Substitutions in a nanobody against a Vibrio antitoxin protein

The target was the antitoxin Xre/MbcA/ParS-like toxin-binding domain-containing protein of Vibrio ishigakensis, or possibly one domain of it. The site lay near the start of its sequence, across helices and loops that mixed hydrophobic, polar and acidic side chains.

Target sequence: MQSQLDKSIQILSTWGANASQVEAILTSEFIQSELETRTKHIIAIQECLELLFSEQKRRVEFMAKKNKSALFPTKKPLEIISSGSLHDLEEVHAKVRSMVCI

The starting binder was this 125-residue nanobody: QVQLQESGGGLVQPGGSLRLSCAASGFAFSVSNMGWFRQAPGKEREFVAASFASDGSTNYADSVKGRFTISTDNAKNTVYLQMNSLNSGDTAVYYCAARNVLSRRRNFAENIQYWGQGTQVTVSS

Co-folded model of the target and the binder:
């Protein structure tokens, strides 16, 4: 858990999240099982991005900048996740994963 | 490899000033709470100052409030401690410390993840 949490914080920071956004996504007020679920989603999103883009710069651009794909037409993926909603995190994960699948 | 490397310690006269620096690497500095502790010979390590990444707020031990200022530079991954109006009670080894922003413990001393090796400050009479 601590290793996954530290990894998730590093991933979020790499995507450009500030400390307030990290706290919203991974607040210690969550019970252990929810925090585990959230860290697994964050790590899985990064794993999908690694399959989609060979350069970390491209992965960061995808998460932190407006893109015009049908999957994220109005908000940057990082902005969506930063709501702190588990539903929003799961939605971003599902959308990014769909890009890896046929 | 996490590293916290303090510098800027030394010998100073009473009433003098020193600025400590702590260069950090190997962790997400911009989303970490940073702080300083000190330990005088024969005493317990005590909290001096903390800077909180989420809102930029600071906290100080009563014994240093108004005399010491903590600050950070995210571009250089460095935390500073400006120490003014030094007196003999400030003689100690000063340690840089870090913890991530997710700790709910308002007491910065709780859940420290990383410690520096320390830098000696001596206020001569």
């Amino acid at each position: 858990m601590q290793s996954q949490l530290d990894k998730s914080i590093q991933i979020l920071s790499t995507w450009g999240a500030n400390a307030s956004q990290v706290e919203a996504i991974l607040t210690s007020e969550f019970i252990q099982s929810e925090l585990e679920t959230r860290t697994k989603h964050i790590i899985a999103i990064q794993e999908c991005l690694e399959l989609l883009f060979s350069e970390q710069k491209r992965r960061v651009e995808f998460m932190a900048k407006k893109n015009k794909s049908a999957l994220f037409p109005t908000k940057k993926p990082l902005e969506i996740i930063s709501s702190g909603s588990l539903h929003d995190l799961e939605e971003v994960h599902a959308k990014v994963r769909s890009m890896v699948c046929i | 490899q996490v590293q916290l490397q303090e510098s800027g310690g030394g010998l100073v006269q009473p009433g003098g000033s020193l600025r400590l620096s702590c260069a950090a690497s190997g962790f997400a500095f911009s989303v970490s709470n940073m702080g300083w502790f000190r330990q005088a010979p024969g005493k317990e390590r005590e909290f001096v100052a903390a800077s909180f990444a989420s809102d930029g707020s600071t906290n100080y031990a009563d014994s240093v409030k108004g005399r010491f200022t903590i600050s950070t530079d995210n571009a250089k991954n460095t935390v500073y401690l400006q120490m003014n109006s030094l007196n003999s009670g400030d003689t100690a080894v000063y340690y840089c410390a870090a913890r991530n922003v997710l700790s709910r413990r308002r007491n910065f001393a709780e859940n420290i993840q990383y410690w520096g090796q320390g830098t000696q400050v001596t206020v001569s009479s």

All structures and changes in binding were computed predictions, not measurements. Each variant was made from the incumbent, the best design so far, and compared with it. The substitutions fell in the nanobody's binding loops, CDR1, CDR2 and CDR3.

Variant 1 changed leucine 102 to tryptophan and serine 103 to threonine, both in CDR3, and was predicted to weaken binding. Leu102 had nestled among the target's Leu5, Ile9, Val22, Glu23 and Leu26, with a backbone hydrogen bond to Ser28, which binder Ser103 only grazed. The variant could not be placed reliably. Tryptophan may have been too bulky, but neither substitution was tested alone.

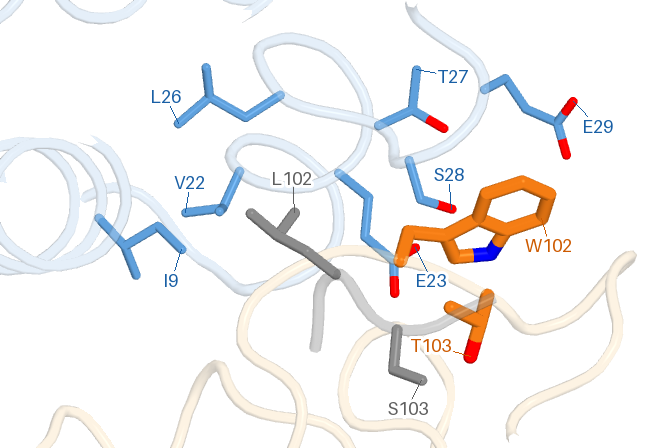
Leucine 102 to tryptophan and serine 103 to threonine, with old side chains gray, new ones orange and target residues, including Ile9, Val22 and Ser28, blue. These views use one predicted model apiece and draw its polar contacts as dashes; some don't hold up in repeat predictions, and the text doesn't count them.

Variant 2, valine 101 to lysine in CDR3, was predicted to weaken binding. Valine had rested against target Val22 and Glu23. Lysine might have paired with the glutamate, but no dependable complex emerged, suggesting that a compact nonpolar group fitted better.

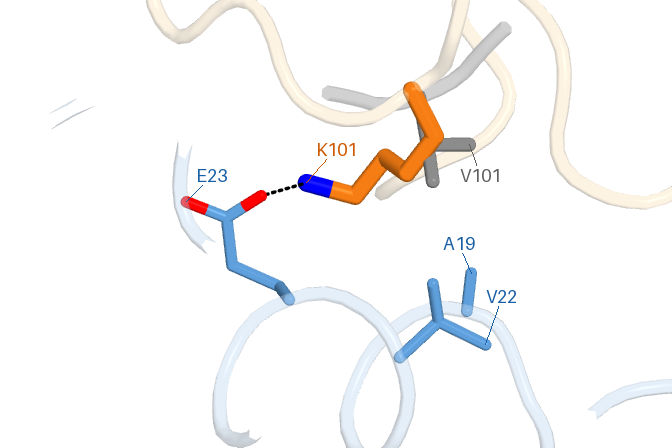
Valine 101 to lysine, near target Ala19, Val22 and Glu23.

In variant 3, changing glutamine 113 to glycine in CDR3 was predicted to weaken binding. Glutamine had formed a hydrogen bond with target Asp6. The new arrangement was uncertain, but glycine had no side chain to supply that bond, a plausible cost.

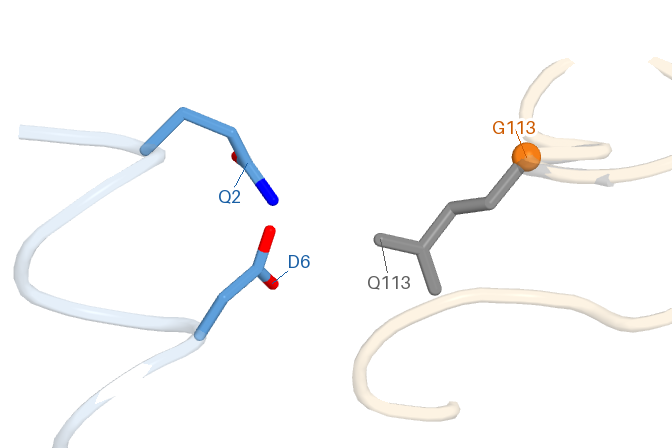
Glutamine 113 to glycine, overlaid on the earlier pose beside target Gln2 and Asp6.

Variant 4 combined alanine 28 to threonine in CDR1 with glutamine 113 to asparagine, and the prediction was weaker binding. Ala28 had lain against target Gln10, while Gln113 reached target Asp6. Threonine added bulk and asparagine shortened the amide's reach, but without a trustworthy structure or separate tests, neither could be singled out.

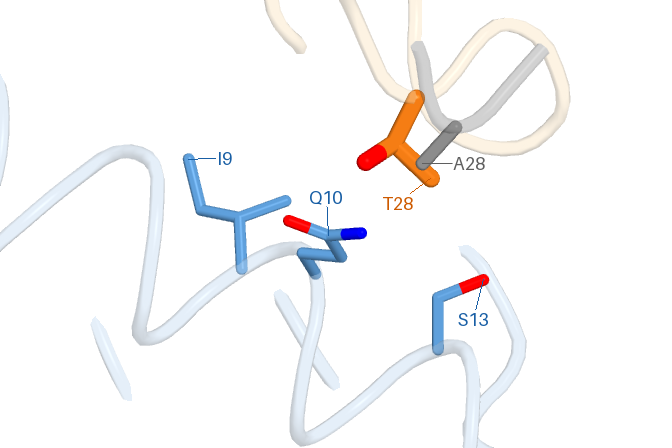
Alanine 28 to threonine, near target Ile9, Gln10 and Ser13.

Variant 5, arginine 104 to glycine in CDR3, left predicted binding about the same. Arginine had leaned on target Glu29, whereas glycine made no lasting contact. The arginine apparently contributed little at this stage, and the incumbent stayed.

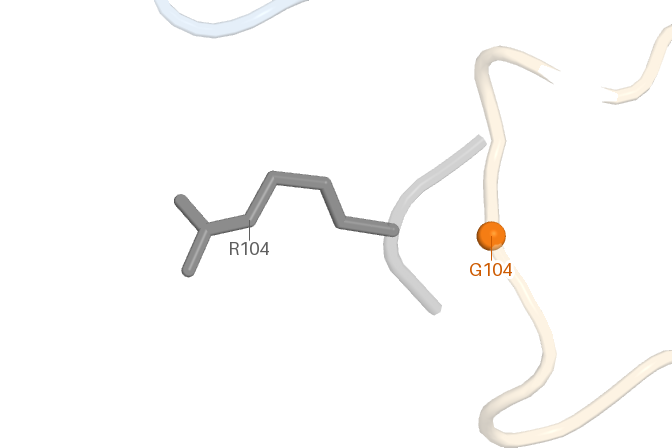
Arginine 104 to glycine, with the old binder overlaid on the new pose and no target residue near enough to draw.

Changing valine 31 to isoleucine in CDR1, variant 6, was predicted to weaken binding. Valine had packed against target Asn18 and Ala19, and the variant found no convincing placement. Isoleucine was only one carbon larger, so space here may have been tight.

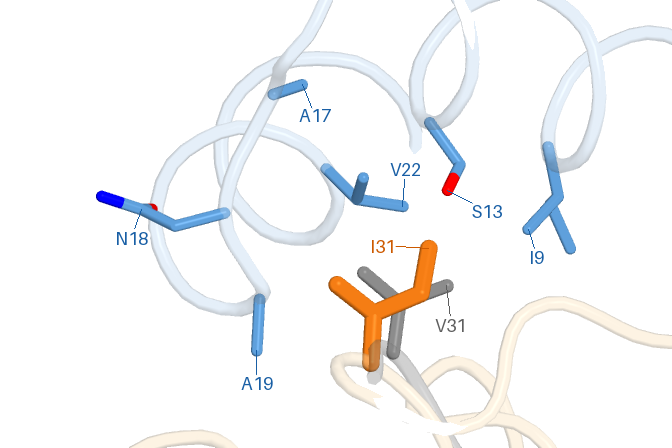
Valine 31 to isoleucine, near target Asn18, Ala19 and Val22.

Variant 7 paired valine 31 to leucine with glutamine 113 to phenylalanine and was predicted to weaken binding. Its contacts could not be established. Leucine might have crowded target Asn18 and Ala19, and phenylalanine could not replace glutamine's hydrogen bond to target Asp6. Either or both could have mattered.

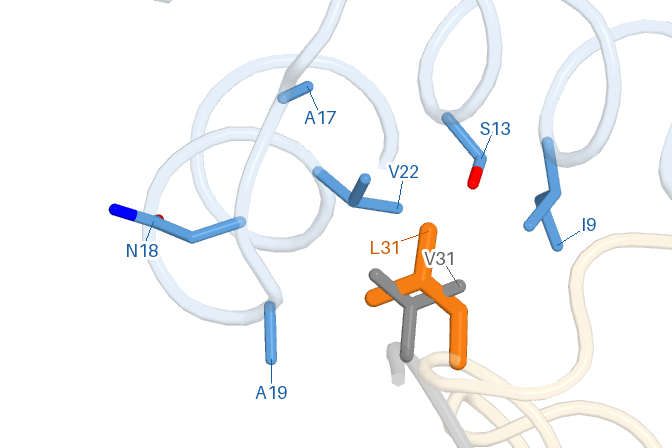
Valine 31 to leucine, near target Asn18, Ala19 and Val22.

For variant 8, alanine 28 to arginine, binding was predicted to weaken. A long, charged side chain replaced the methyl group beside target Gln10, and the modelled complex became unreliable. Limited room was a possible reason, consistent with the earlier threonine variant.

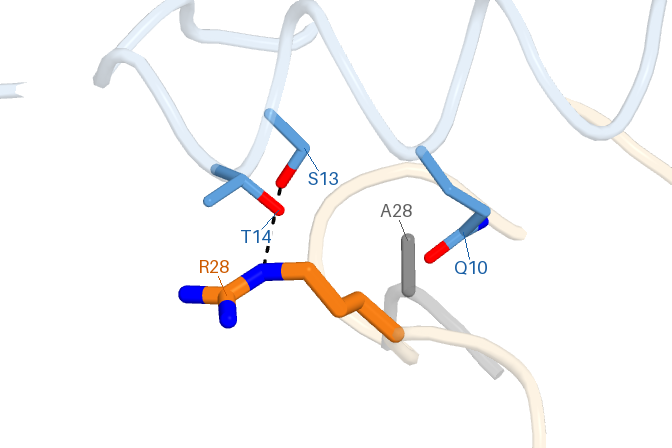
Alanine 28 to arginine, near target Gln10, Ser13 and Thr14.

Variant 9, arginine 104 to lysine, made little difference to predicted binding. Lysine kept the positive charge but merely brushed target Glu23, where arginine had rested on target Glu29. As with glycine, the position seemed tolerant, and the starting design remained the incumbent.

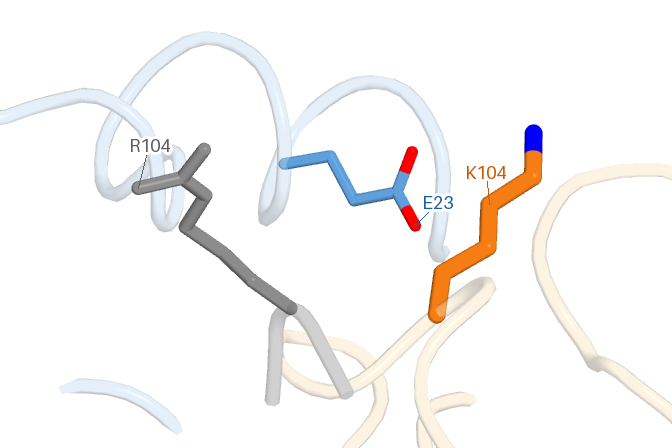
Arginine 104 to lysine beside target Glu23, with the old binder overlaid on the new pose.

Variant 10 changed alanine 53 to proline in CDR2 and leucine 102 to isoleucine, and was predicted to strengthen binding. Pro53 sat against target Ala19, which alanine had scarcely reached. Ile102 retained packing with target Leu5, Ile9 and Leu26 and the backbone hydrogen bond to Ser28, but gave up Val22 and Glu23. Proline's fuller contact or isoleucine's different branching could have helped, and their effects were not separated. Both were carried into the new incumbent.

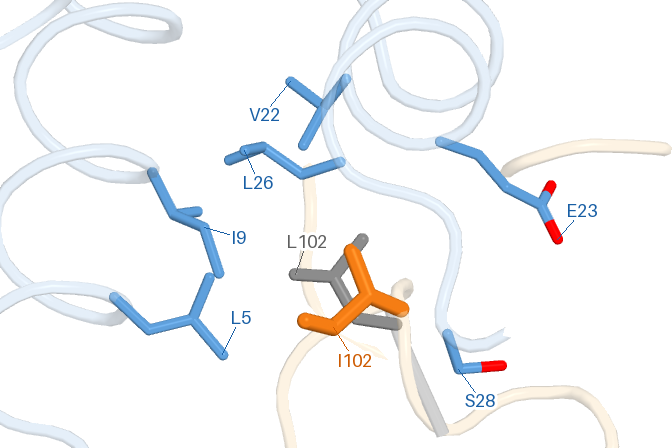
Leucine 102 to isoleucine, among target Leu5, Ile9, Val22, Glu23, Leu26 and Ser28.

Variant 11, isoleucine 102 to proline, was predicted to strengthen binding and became the incumbent. Position 102 left target Leu5, Ile9 and Leu26 for Val22 and Glu23, and had backbone hydrogen bonds with Thr27 and Ser28, including a main-chain pairing with the latter. Its neighbours shifted too. Binder Val101 exchanged target Val22 for Ser28, binder Ser103 gained a hydrogen bond to target Glu29, and binder Arg104 settled against target Glu23, while binder Asn100 lost its packing with target Ile9. Proline's ring restricted the backbone and may have favored a CDR3 shape that better followed the target's loop.

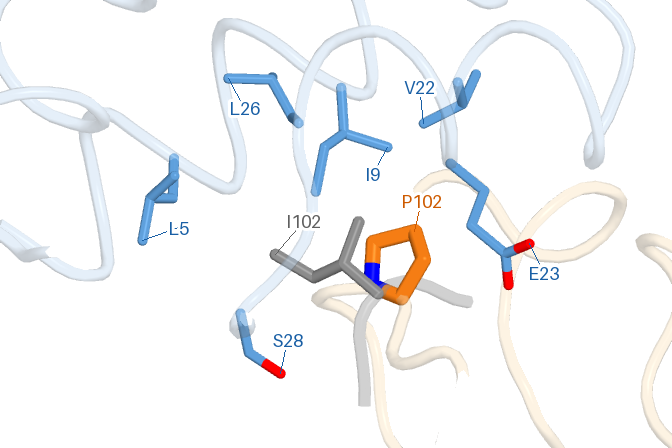
Isoleucine 102 to proline, among target Leu5, Ile9, Val22, Glu23, Leu26 and Ser28.

In variant 12, arginine 104 to serine was predicted to weaken binding. Arginine had by now packed against target Glu23 and made a backbone hydrogen bond to Glu29, whereas serine held no stable contact. Hydrogen bonds from binder Pro102 to target Thr27 and from binder Ser103 to target Glu29 also disappeared. The once tolerant position seemed to matter in the rearranged loop, although serine had not been tried earlier.

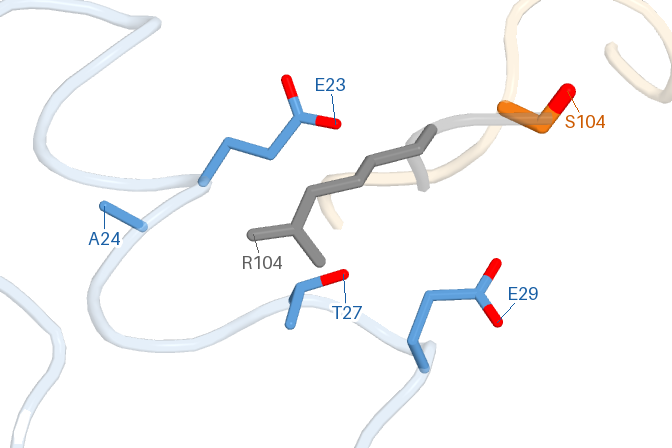
Arginine 104 to serine, near target Glu23, Ala24, Thr27 and Glu29.

Variant 13, asparagine 100 to aspartate in CDR3, was predicted to weaken binding greatly. In the incumbent, asparagine formed a hydrogen bond with target Asp6. The variant gave no credible complex, but because aspartate preserved the size while adding negative charge, repulsion from Asp6 was a likely explanation.

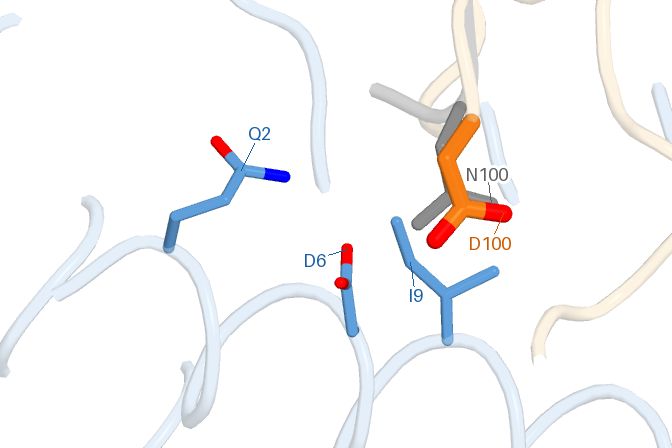
Asparagine 100 to aspartate, overlaid on the earlier pose beside target Gln2, Asp6 and Ile9.

With serine 103 to phenylalanine, variant 14, predicted binding weakened. The ring lay on target Ser28 but could not reproduce serine's hydrogen bond to target Glu29. Binder Arg104 traded its backbone hydrogen bond to Glu29 for a salt bridge, and binder Pro102 lost its bond to target Thr27. The new contacts apparently did not repay the disrupted hydrogen bonding.

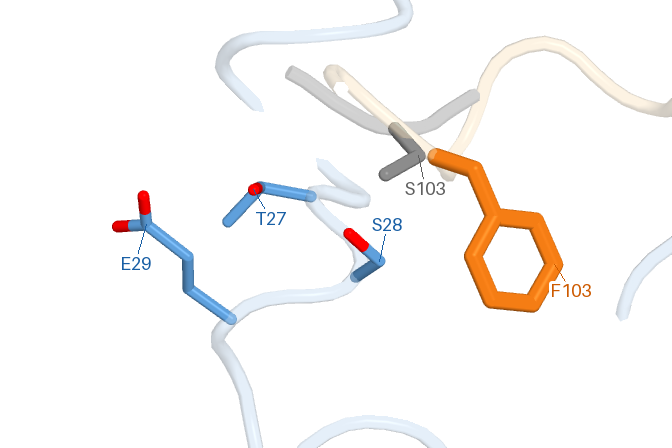
Serine 103 to phenylalanine, near target Thr27, Ser28 and Glu29.

Variant 15 changed serine 30 to proline in CDR1 and was predicted to weaken binding severely. Serine had only skimmed target Ser13 and Ala19, and the variant's placement was unresolved, so contacts did not explain the loss. Proline may have distorted the loop's backbone.

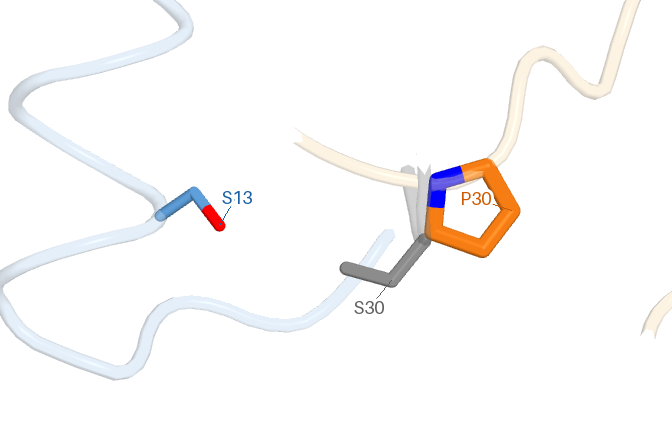
Serine 30 to proline, near target Ser13.

Changing asparagine 100 to lysine, variant 16, was predicted to weaken binding. A salt bridge replaced the hydrogen bond to target Asp6, but binder Tyr114 lost its own hydrogen bond to Asp6, and binder Pro102 lost a backbone hydrogen bond to target Ser28. Lysine's charge suited the site, but its length may have disturbed its neighbours.

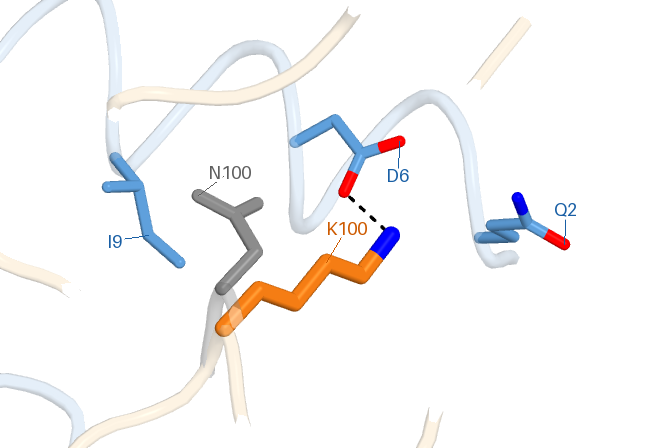
Asparagine 100 to lysine, near target Gln2, Asp6 and Ile9.

Variant 17, asparagine 100 to serine, was predicted to strengthen binding greatly and became the incumbent. Serine kept the hydrogen bond to target Asp6 and added another to target Gln2, while binder Arg104 gained a backbone hydrogen bond to target Glu23. The small, neutral hydroxyl probably allowed a closer fit. Binder Pro102 lost a backbone bond to target Ser28 here too, so that loss alone was unlikely to explain the lysine result.

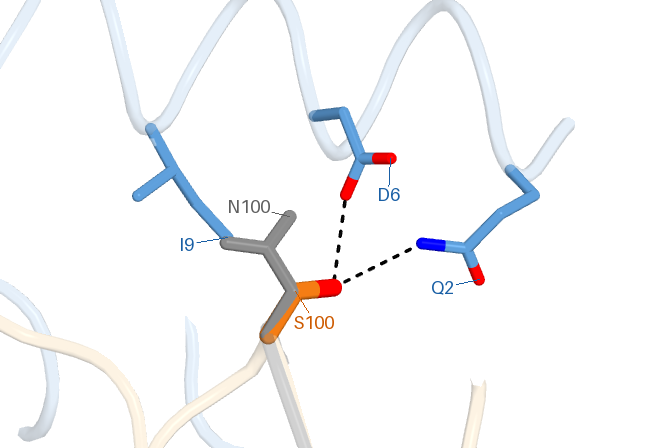
Asparagine 100 to serine, near target Gln2, Asp6 and Ile9.

In variant 18, valine 31 to alanine left predicted binding essentially unchanged and was not kept. Alanine retained valine's contact with target Val22 but not Ala19. Binder Ser54 moved its packing from target Ala19 to Glu23. Binder Arg104 took over the salt bridge to target Glu29 from binder Arg105 and lost its backbone bond to target Glu23. Position 31 seemed to tolerate shrinking better than growing.

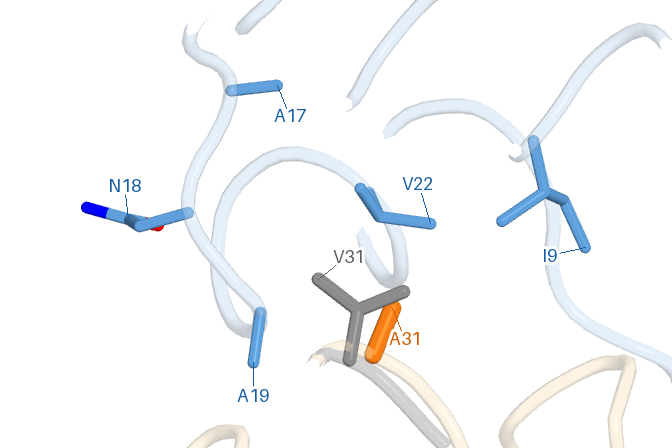
Valine 31 to alanine, near target Asn18, Ala19 and Val22.

The best design overall was variant 17, which was predicted to bind far more strongly than the start. It carried alanine 53 to proline, asparagine 100 to serine and, by way of isoleucine, leucine 102 to proline.

Final sequence: QVQLQESGGGLVQPGGSLRLSCAASGFAFSVSNMGWFRQAPGKEREFVAASFPSDGSTNYADSVKGRFTISTDNAKNTVYLQMNSLNSGDTAVYYCAARSVPSRRRNFAENIQYWGQGTQVTVSS

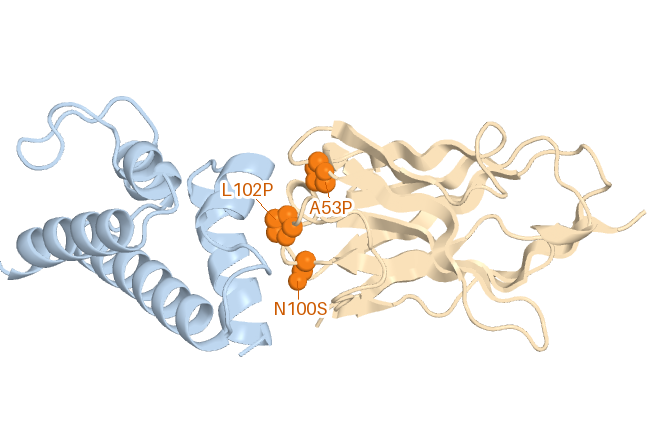
The final complex, with the target pale blue, the binder pale orange and side chains that differ from the start as orange spheres.

The predictions favored an interface carried mainly by CDR3. Target Gln2 and Asp6 were best met by neutral polar groups, with binder Ser100 bonding to both, Tyr114 bonding to Asp6 and Gln113 resting on Gln2. Compact nonpolar residues suited the next positions, with binder Val101 against target Leu5 and Ser28 and binder Pro102 against target Val22 and Glu23. Serine was preferred at 103, while the binder's Arg104 and Arg105 engaged the target's acidic Glu23 and Glu29, respectively.

Small side chains in the other loops completed the fit, with binder Ala28 on target Ile9 and Gln10, valine or alanine at 31 on target Val22, and binder Pro53 and Ser54 on target Ala19. The predictions favored avoiding extra bulk at 28 and 31, either charge at 100, lysine at 101, an aromatic ring at 103, glycine at 113 and proline at 30. Once Pro102 was in place, they also favored keeping arginine at 104 over shortening it to serine.